Designing a minibinder against a sulfur carrier subunit

A site where nonpolar side chains lie among charged groups and exposed backbone poses a chemical problem: a binder has to cover the greasy surface without leaving polar atoms stripped of water and unpaired. Here that site belonged to the molybdopterin synthase sulfur carrier subunit from Sphingomonadales, and the binder was a helical protein of 82 residues. Every structure and binding outcome below was computed, and none was measured.

Target sequence: MATKLIFLGRLEDLAGRAEDEMSPKAPLDWKGILEWLGDWYSSDLVDAVDGHRVKIAVNGALVADKSGIVVGDGDEIAFLPPVSGG

Starting binder: NAARTRRNLRRRFRVLRRIFRRAVRQGNGPASRRTFRTVLNFLQQLRDRLRRVMAEDGATEEDEELEEEIDELIEEAEEALA

Backbone model:
């Protein structure tokens, strides 16, 4: 089982794909998620998703505080940037 | 690339709708109301972007269907916040 990542808007462009999966041995906190993204993608993507304007939803629930995020098997995390051009 | 933009708009709408539906199931407390406001703001931006695509590239049936779905969800969010 894995954690699904969903990249929306310009984040899809930065990642080069709309979705991916992580299969960590143990649940990842926000720092771990950013490290994973840095390992498999780019520092530009990491900086973007960590930016104040990007909102995060875990399993369809918007998260008020990124520092409290933990994801594991069966979870889904979506990265919602501002809508470009508007 | 208008086709890519349209796909991105539909995908964003589906994610926003799921976020909204989940918040409705959790009741109308302070956390859900914050979610309703955030979703409403994103939906208004999404509608504006879709309308610009329709104006610039000509409206398709799929565009009009998405606009209606966005409008309906905006109304639901506004009612939840009323």
């Amino acid at each position: 089982m894995a954690t699904k990542l969903i990249f929306l808007g310009r984040l899809e462009d930065l990642a080069g794909r709309a979705e991916d999966e992580m299969s960590p041995k143990a649940p990842l906190d926000w720092k771990g998620i950013l490290e994973w993204l840095g390992d498999w993608y780019s520092s530009d993507l990491v900086d973007a998703v960590d930016g104040h304007r990007v909102k995060i939803a875990v399993n369809g629930a918007l998260v008020a505080d990124k520092s409290g995020i933990v994801v594991g098997d069966g979870d889904e995390i979506a990265f919602l940037p501002p809508v470009s051009g508007g | 690339n208008a086709a890519r933009t349209r796909r991105n708009l539909r995908r964003r709408f589906r994610v926003l709708r799921r976020i909204f539906r989940r918040a409705v199931r959790q009741g109308n407390g302070p956390a859900s109301r914050r979610t309703f406001r955030t979703v409403l703001n994103f939906l208004q931006q999404l509608r504006d972007r879709l309308r610009r695509v329709m104006a610039e590239d000509g409206a398709t049936e799929e565009d009009e269907e998405l606009e209606e779905e966005i409008d309906e969800l905006i109304e639901e969010a506004e009612e939840a916040l009323a």

In the starting model, the binder's first helix lay across target L8, A57 and G60, with arginines reaching target E12, D13 and E76. Its second helix met target K55, L62, L80 and V83. Each step mutated the parent sequence, meaning the best design up to that point, and was judged against it.

1. R11K, R12L and I19Y, all in the first helix, made predicted binding far worse. K11 kept the salt bridge to target E12 but lost arginine's hold on target L8 and the F7 and A18 backbone. L12 traded target L8 and P81 for L80, while Y19 left target L62 and reached A78 and E76. The missing backbone hydrogen bonds plausibly outweighed the new contacts, and the parent sequence stayed.

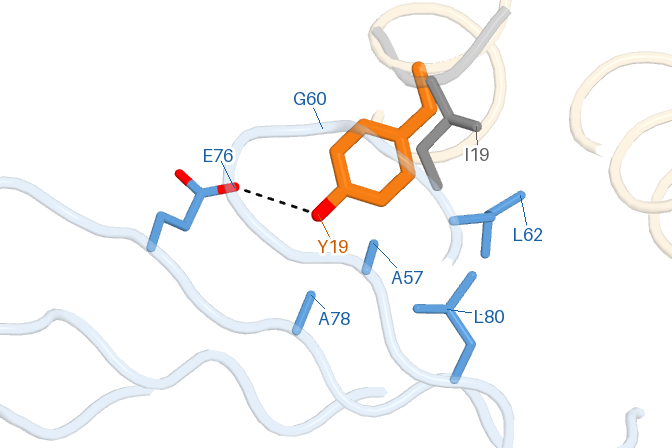
I19Y is shown with the old side chain in gray, the new one in orange, and target residues including A57, G60, L62 and E76 in blue. These views use one predicted model apiece and draw its polar contacts as dashes; only those that persist from model to model count as bonds in the text.

2. With R11A, V15L and T35Y, computed binding came out much weaker than for the parent sequence, which was kept. R11 had tied down the target backbone and E12, V15 had rested on target L8, and T35 in the second helix had grazed target L62. The variant could not be placed reliably. Alanine can make none of arginine's polar contacts, but its share of the loss was not isolated.

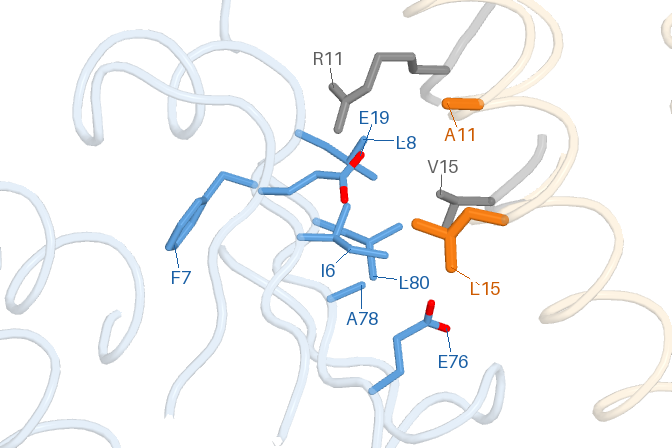
R11A and V15L are shown near target I6, F7, L8 and E19.

3. In the calculations, V15I, R49E and R52A appeared to compromise binding, and they were dropped. I15 still lay on target L8, but positions 49 and 52 in the second helix let go of the target's tail, V83 to G86. Binder R12 and Q45 also lost their hydrogen bonds to the target backbone at P81 and V83, which suggested a loosening along that stretch.

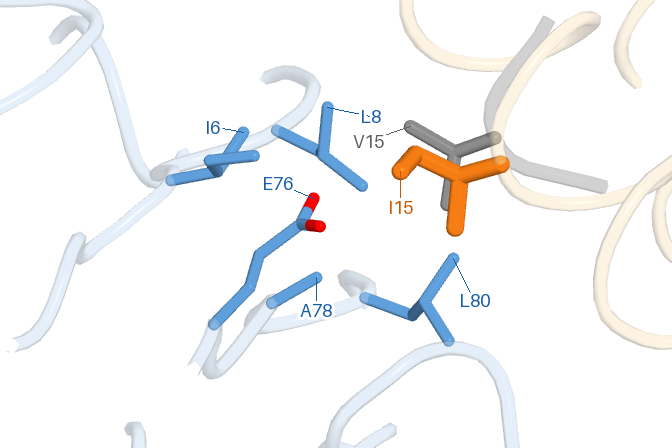
V15I is shown beside target I6, L8 and A78.

4. I19R and Q45F left predicted affinity greatly diminished, and neither was retained. I19 had fitted against target A57, G60 and L62, and Q45 had hydrogen-bonded to the backbone of target V83. No trustworthy complex emerged. Putting a charge on a nonpolar patch could have been costly, as could replacing an amide with a ring unable to make the same bond.

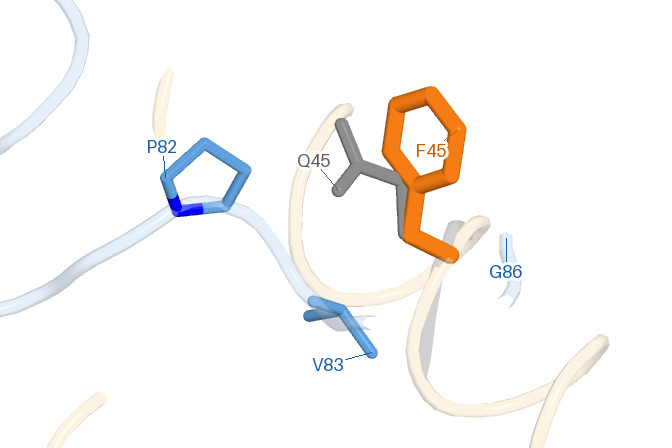
Q45F, laid onto the earlier design's pose, is shown near target P82, V83 and G86.

5. The T38I, F42L variant was expected to bind less tightly than the parent sequence and was set aside. The binder shifted, moving position 38 from target L62 to L80 and V83, and position 42 from target K55 and L80 to L8 and P81. Some contacts formed elsewhere, but binder R11 lost target F7 and L8. The F42 ring may have helped hold the second helix in register.

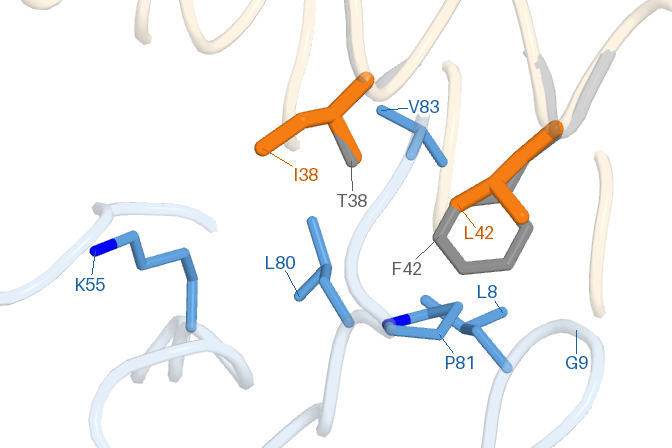
F42L and T38I are shown near target L8, L80, P81 and V83, with the old binder laid onto the new pose.

6. R18I and E78Q made the binder a better predicted partner, and the variant became the parent sequence. Position 18 gave up a salt bridge with target E76 and only brushed target G60. Position 78, in the third helix, had no lasting target contact before or after. Binder R7 gained a salt bridge with target E12, but the contacts offered no clear explanation for the improvement.

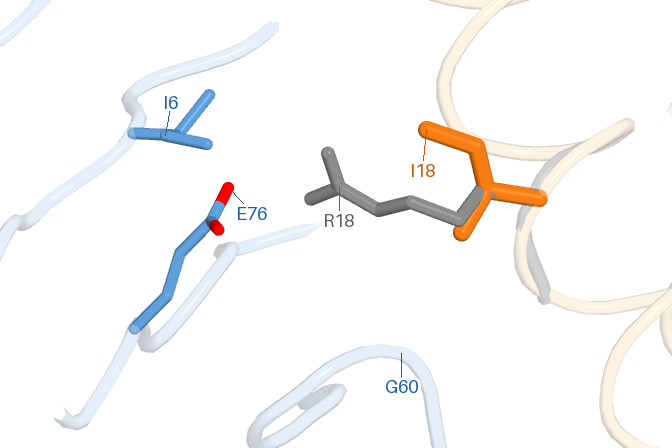
R18I is shown with target I6, G60 and E76.

7. With T35Y, F42I and Q45D, modelled binding came out far weaker, so the parent sequence stood. These second-helix positions had touched target L62, the K55 and L80 pair, and V83, respectively. The variant found no dependable position on the target. Losing the aromatic ring, or bringing a carboxylate close to backbone carbonyls, might have unseated the helix.

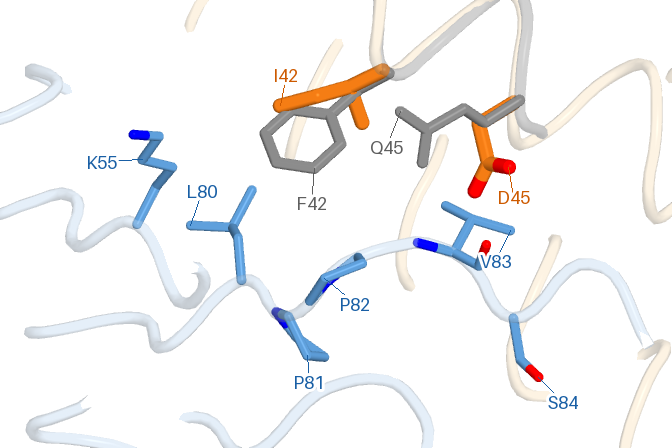
F42I and Q45D, laid onto the earlier design's pose, are shown near target K55, L80 and V83.

8. L16K and R22K appeared to compromise predicted binding severely and were discarded. L16 had lain at the edge of target L80, while R22 had covered target G60 and A61 and hydrogen-bonded to the N59 backbone. The new arrangement was too uncertain to read. Lysine may have added an awkward charge at 16, or lacked the reach and flat guanidinium group of arginine at 22.

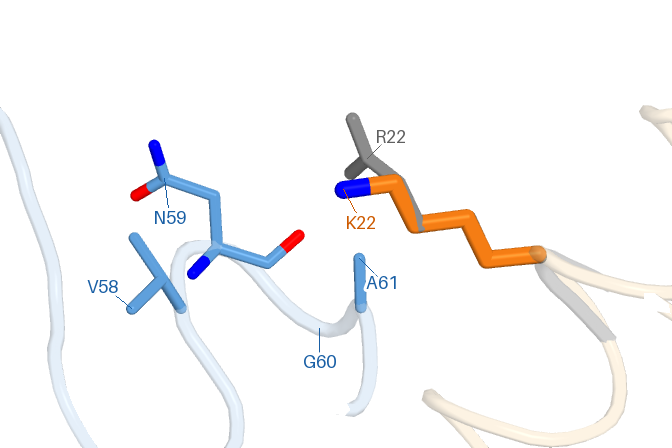
R22K, laid onto the earlier design's pose, is shown beside target N59, G60 and A61.

9. After F42Y and Q45Y, computed affinity fell far below that of the parent sequence, which remained in place. Y42 kept target L80 and exchanged K55 for P81 and V83, but Y45 lost the grip that glutamine had on target V83. Binder R11 also moved from target F7 and E12 toward I6 and E19. The larger side chains thus seemed to disturb both helices.

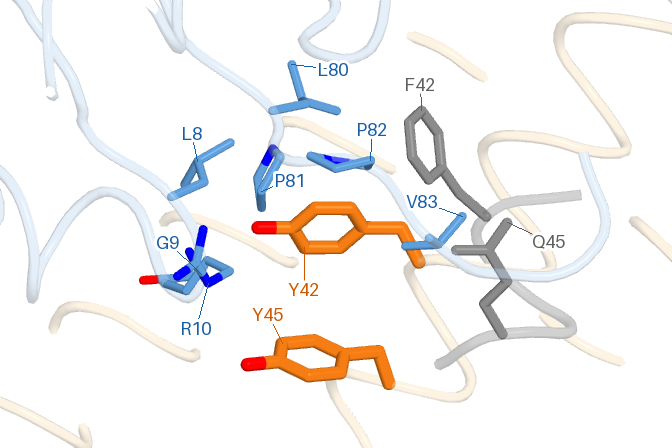
F42Y and Q45Y are shown near target L80, P81, P82 and V83.

10. The R4W, R11K variant was predicted to bind much less tightly and went no further. W4 lay against target E12 and D13 in place of a salt bridge to D13, and binder R7 lost its bridge to target E12. Two lost ion pairs may have mattered. However, K11 preserved arginine's contacts and binder N8 gained hydrogen bonds, so the size of the drop was poorly explained.

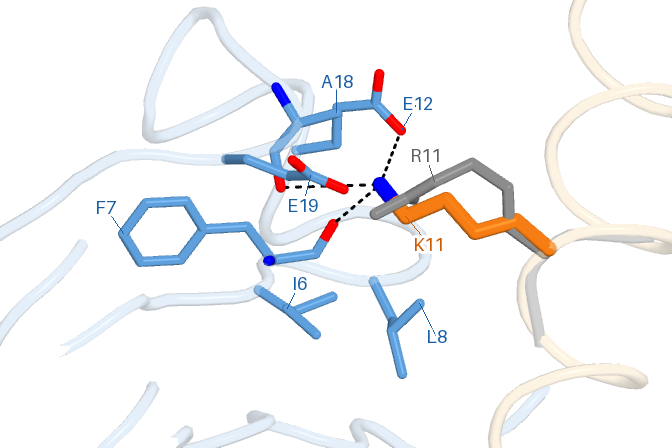
R11K is shown among target F7, L8, E12 and A18.

11. V15Y and I18R made modelled binding better, and both entered the parent sequence. Valine had reached only target L8, whereas tyrosine spread over target I6, L8, E76 and A78 and hydrogen-bonded to E76. R18 recovered its salt bridge with that same glutamate. A ring tipped with a hydroxyl seemed well suited to nonpolar strands bordered by an acid, although V15Y was never tested alone.

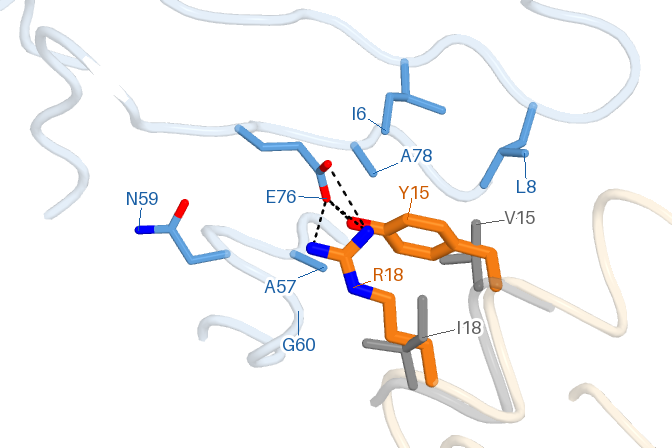
V15Y and I18R are shown with target I6, L8, E76 and A78.

12. With R12M and Y15N, predicted binding came out far weaker, and the parent sequence was unchanged. R12 had hydrogen-bonded to the backbone of target P81, which the methionine side chain could not be expected to do. Asparagine was probably too small to span the strands as Y15 had. With no reliable placement of the variant, both explanations remained tentative.

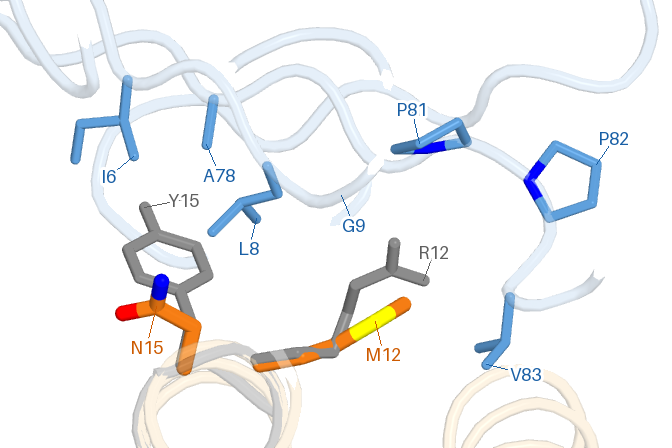
Y15N and R12M, laid onto the earlier design's pose, are shown near target I6, L8, A78 and P81.

13. In the models, R11F and Y15L appeared to weaken binding greatly, and neither was carried forward. F11 lay on target I6 and L8 but lacked arginine's bonds to target F7 and E12. L15 touched target L80, giving up tyrosine's broad footprint and its hydrogen bond to target E76. Nonpolar contact apparently did not make up for these polar anchors.

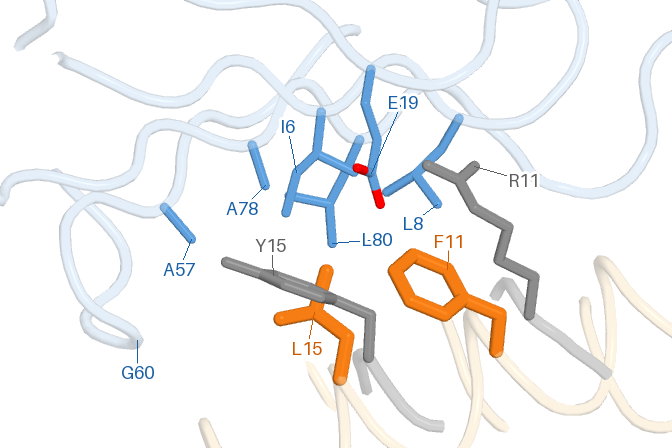
Y15L and R11F are shown near target I6, L8, A78 and L80.

14. R12F, T38I and R49A left predicted affinity greatly improved, and all three joined the parent sequence. F12 gave up a backbone hydrogen bond but nestled among target L8, G9, L80, P81 and V83. I38 kept target L62 and added K55, while A49 only skimmed the tail. Binder R34 reached target A64, though it also neared the like charge of target K55. Greater burial of nonpolar surface was the likely benefit.

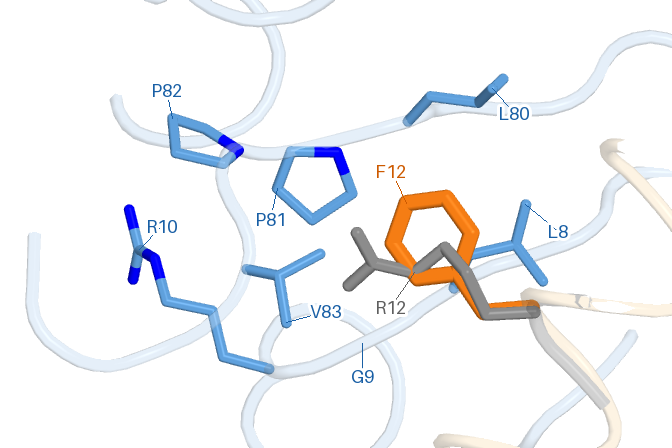
R12F is shown among target L8, G9, L80, P81 and V83.

15. The F12R, R18M variant was expected to bind less tightly than the parent sequence and was rejected. R12 regained its hydrogen bond to target P81 but did not cover target G9, L80 or V83. M18 lost the salt bridge to target E76, and binder Y15 no longer pressed against that residue. This fitted a preference for the ring at 12, though either mutation could have contributed.

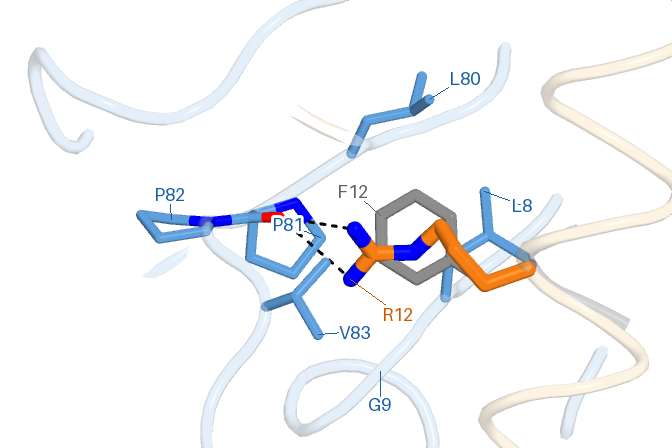
F12R is shown with target L8, G9, L80, P81 and V83.

16. R34H and R52L made little difference to predicted binding, so the parent sequence was retained. H34 no longer crowded target K55 with a like charge, but it also lost target A64. L52 settled on target G85, which arginine had merely grazed. These effects may have cancelled, or each may have been small.

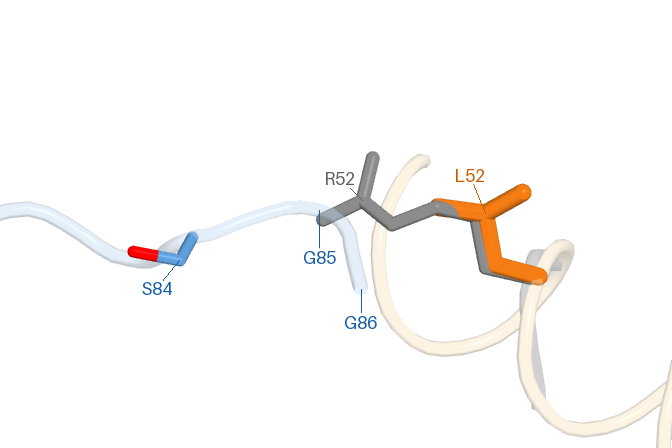
R52L is shown beside target S84, G85 and G86.

The best design overall came from step 14 and carried R12F, V15Y, T38I, R49A and E78Q, with position 18 back at arginine. It was predicted to bind far better than the starting binder, through a confidently modelled interface.

Final binder: NAARTRRNLRRFFRYLRRIFRRAVRQGNGPASRRTFRIVLNFLQQLRDALRRVMAEDGATEEDEELEEEIDELIEEAQEALA

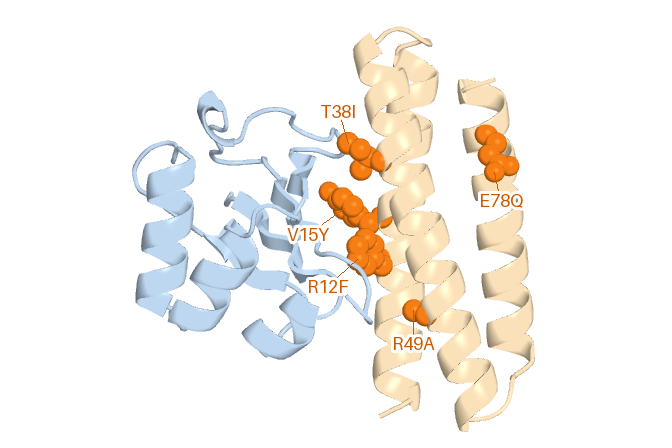
The whole final complex is shown with the target in pale blue, the binder in pale orange, and side chains that differ from the start as orange spheres.

The predictions favored a nonpolar center ringed by polar anchors. On the first helix, that meant phenylalanine at 12 between target L8 and P81, tyrosine at 15 reaching target E76, and an aliphatic residue such as isoleucine at 19. Around them, binder R11 held target E12 and the F7 backbone, and binder R22 held the target N59 backbone. Binder R18 paired with target E76, although one improved design did without it. On the second helix, the models favored I38 on target K55 and L62, F42 on target L80 and P81, and Q45 bonding to the target V83 backbone, supported by binder T35 and L46. Binder positions 34, 49 and 52 did not appear to need arginine.

The predictions argued against replacing binder R11, F42 or Q45, placing positive charge at 16 or 19, and shrinking Y15. Since mutations always came in groups, each of these preferences was an inference from combined changes.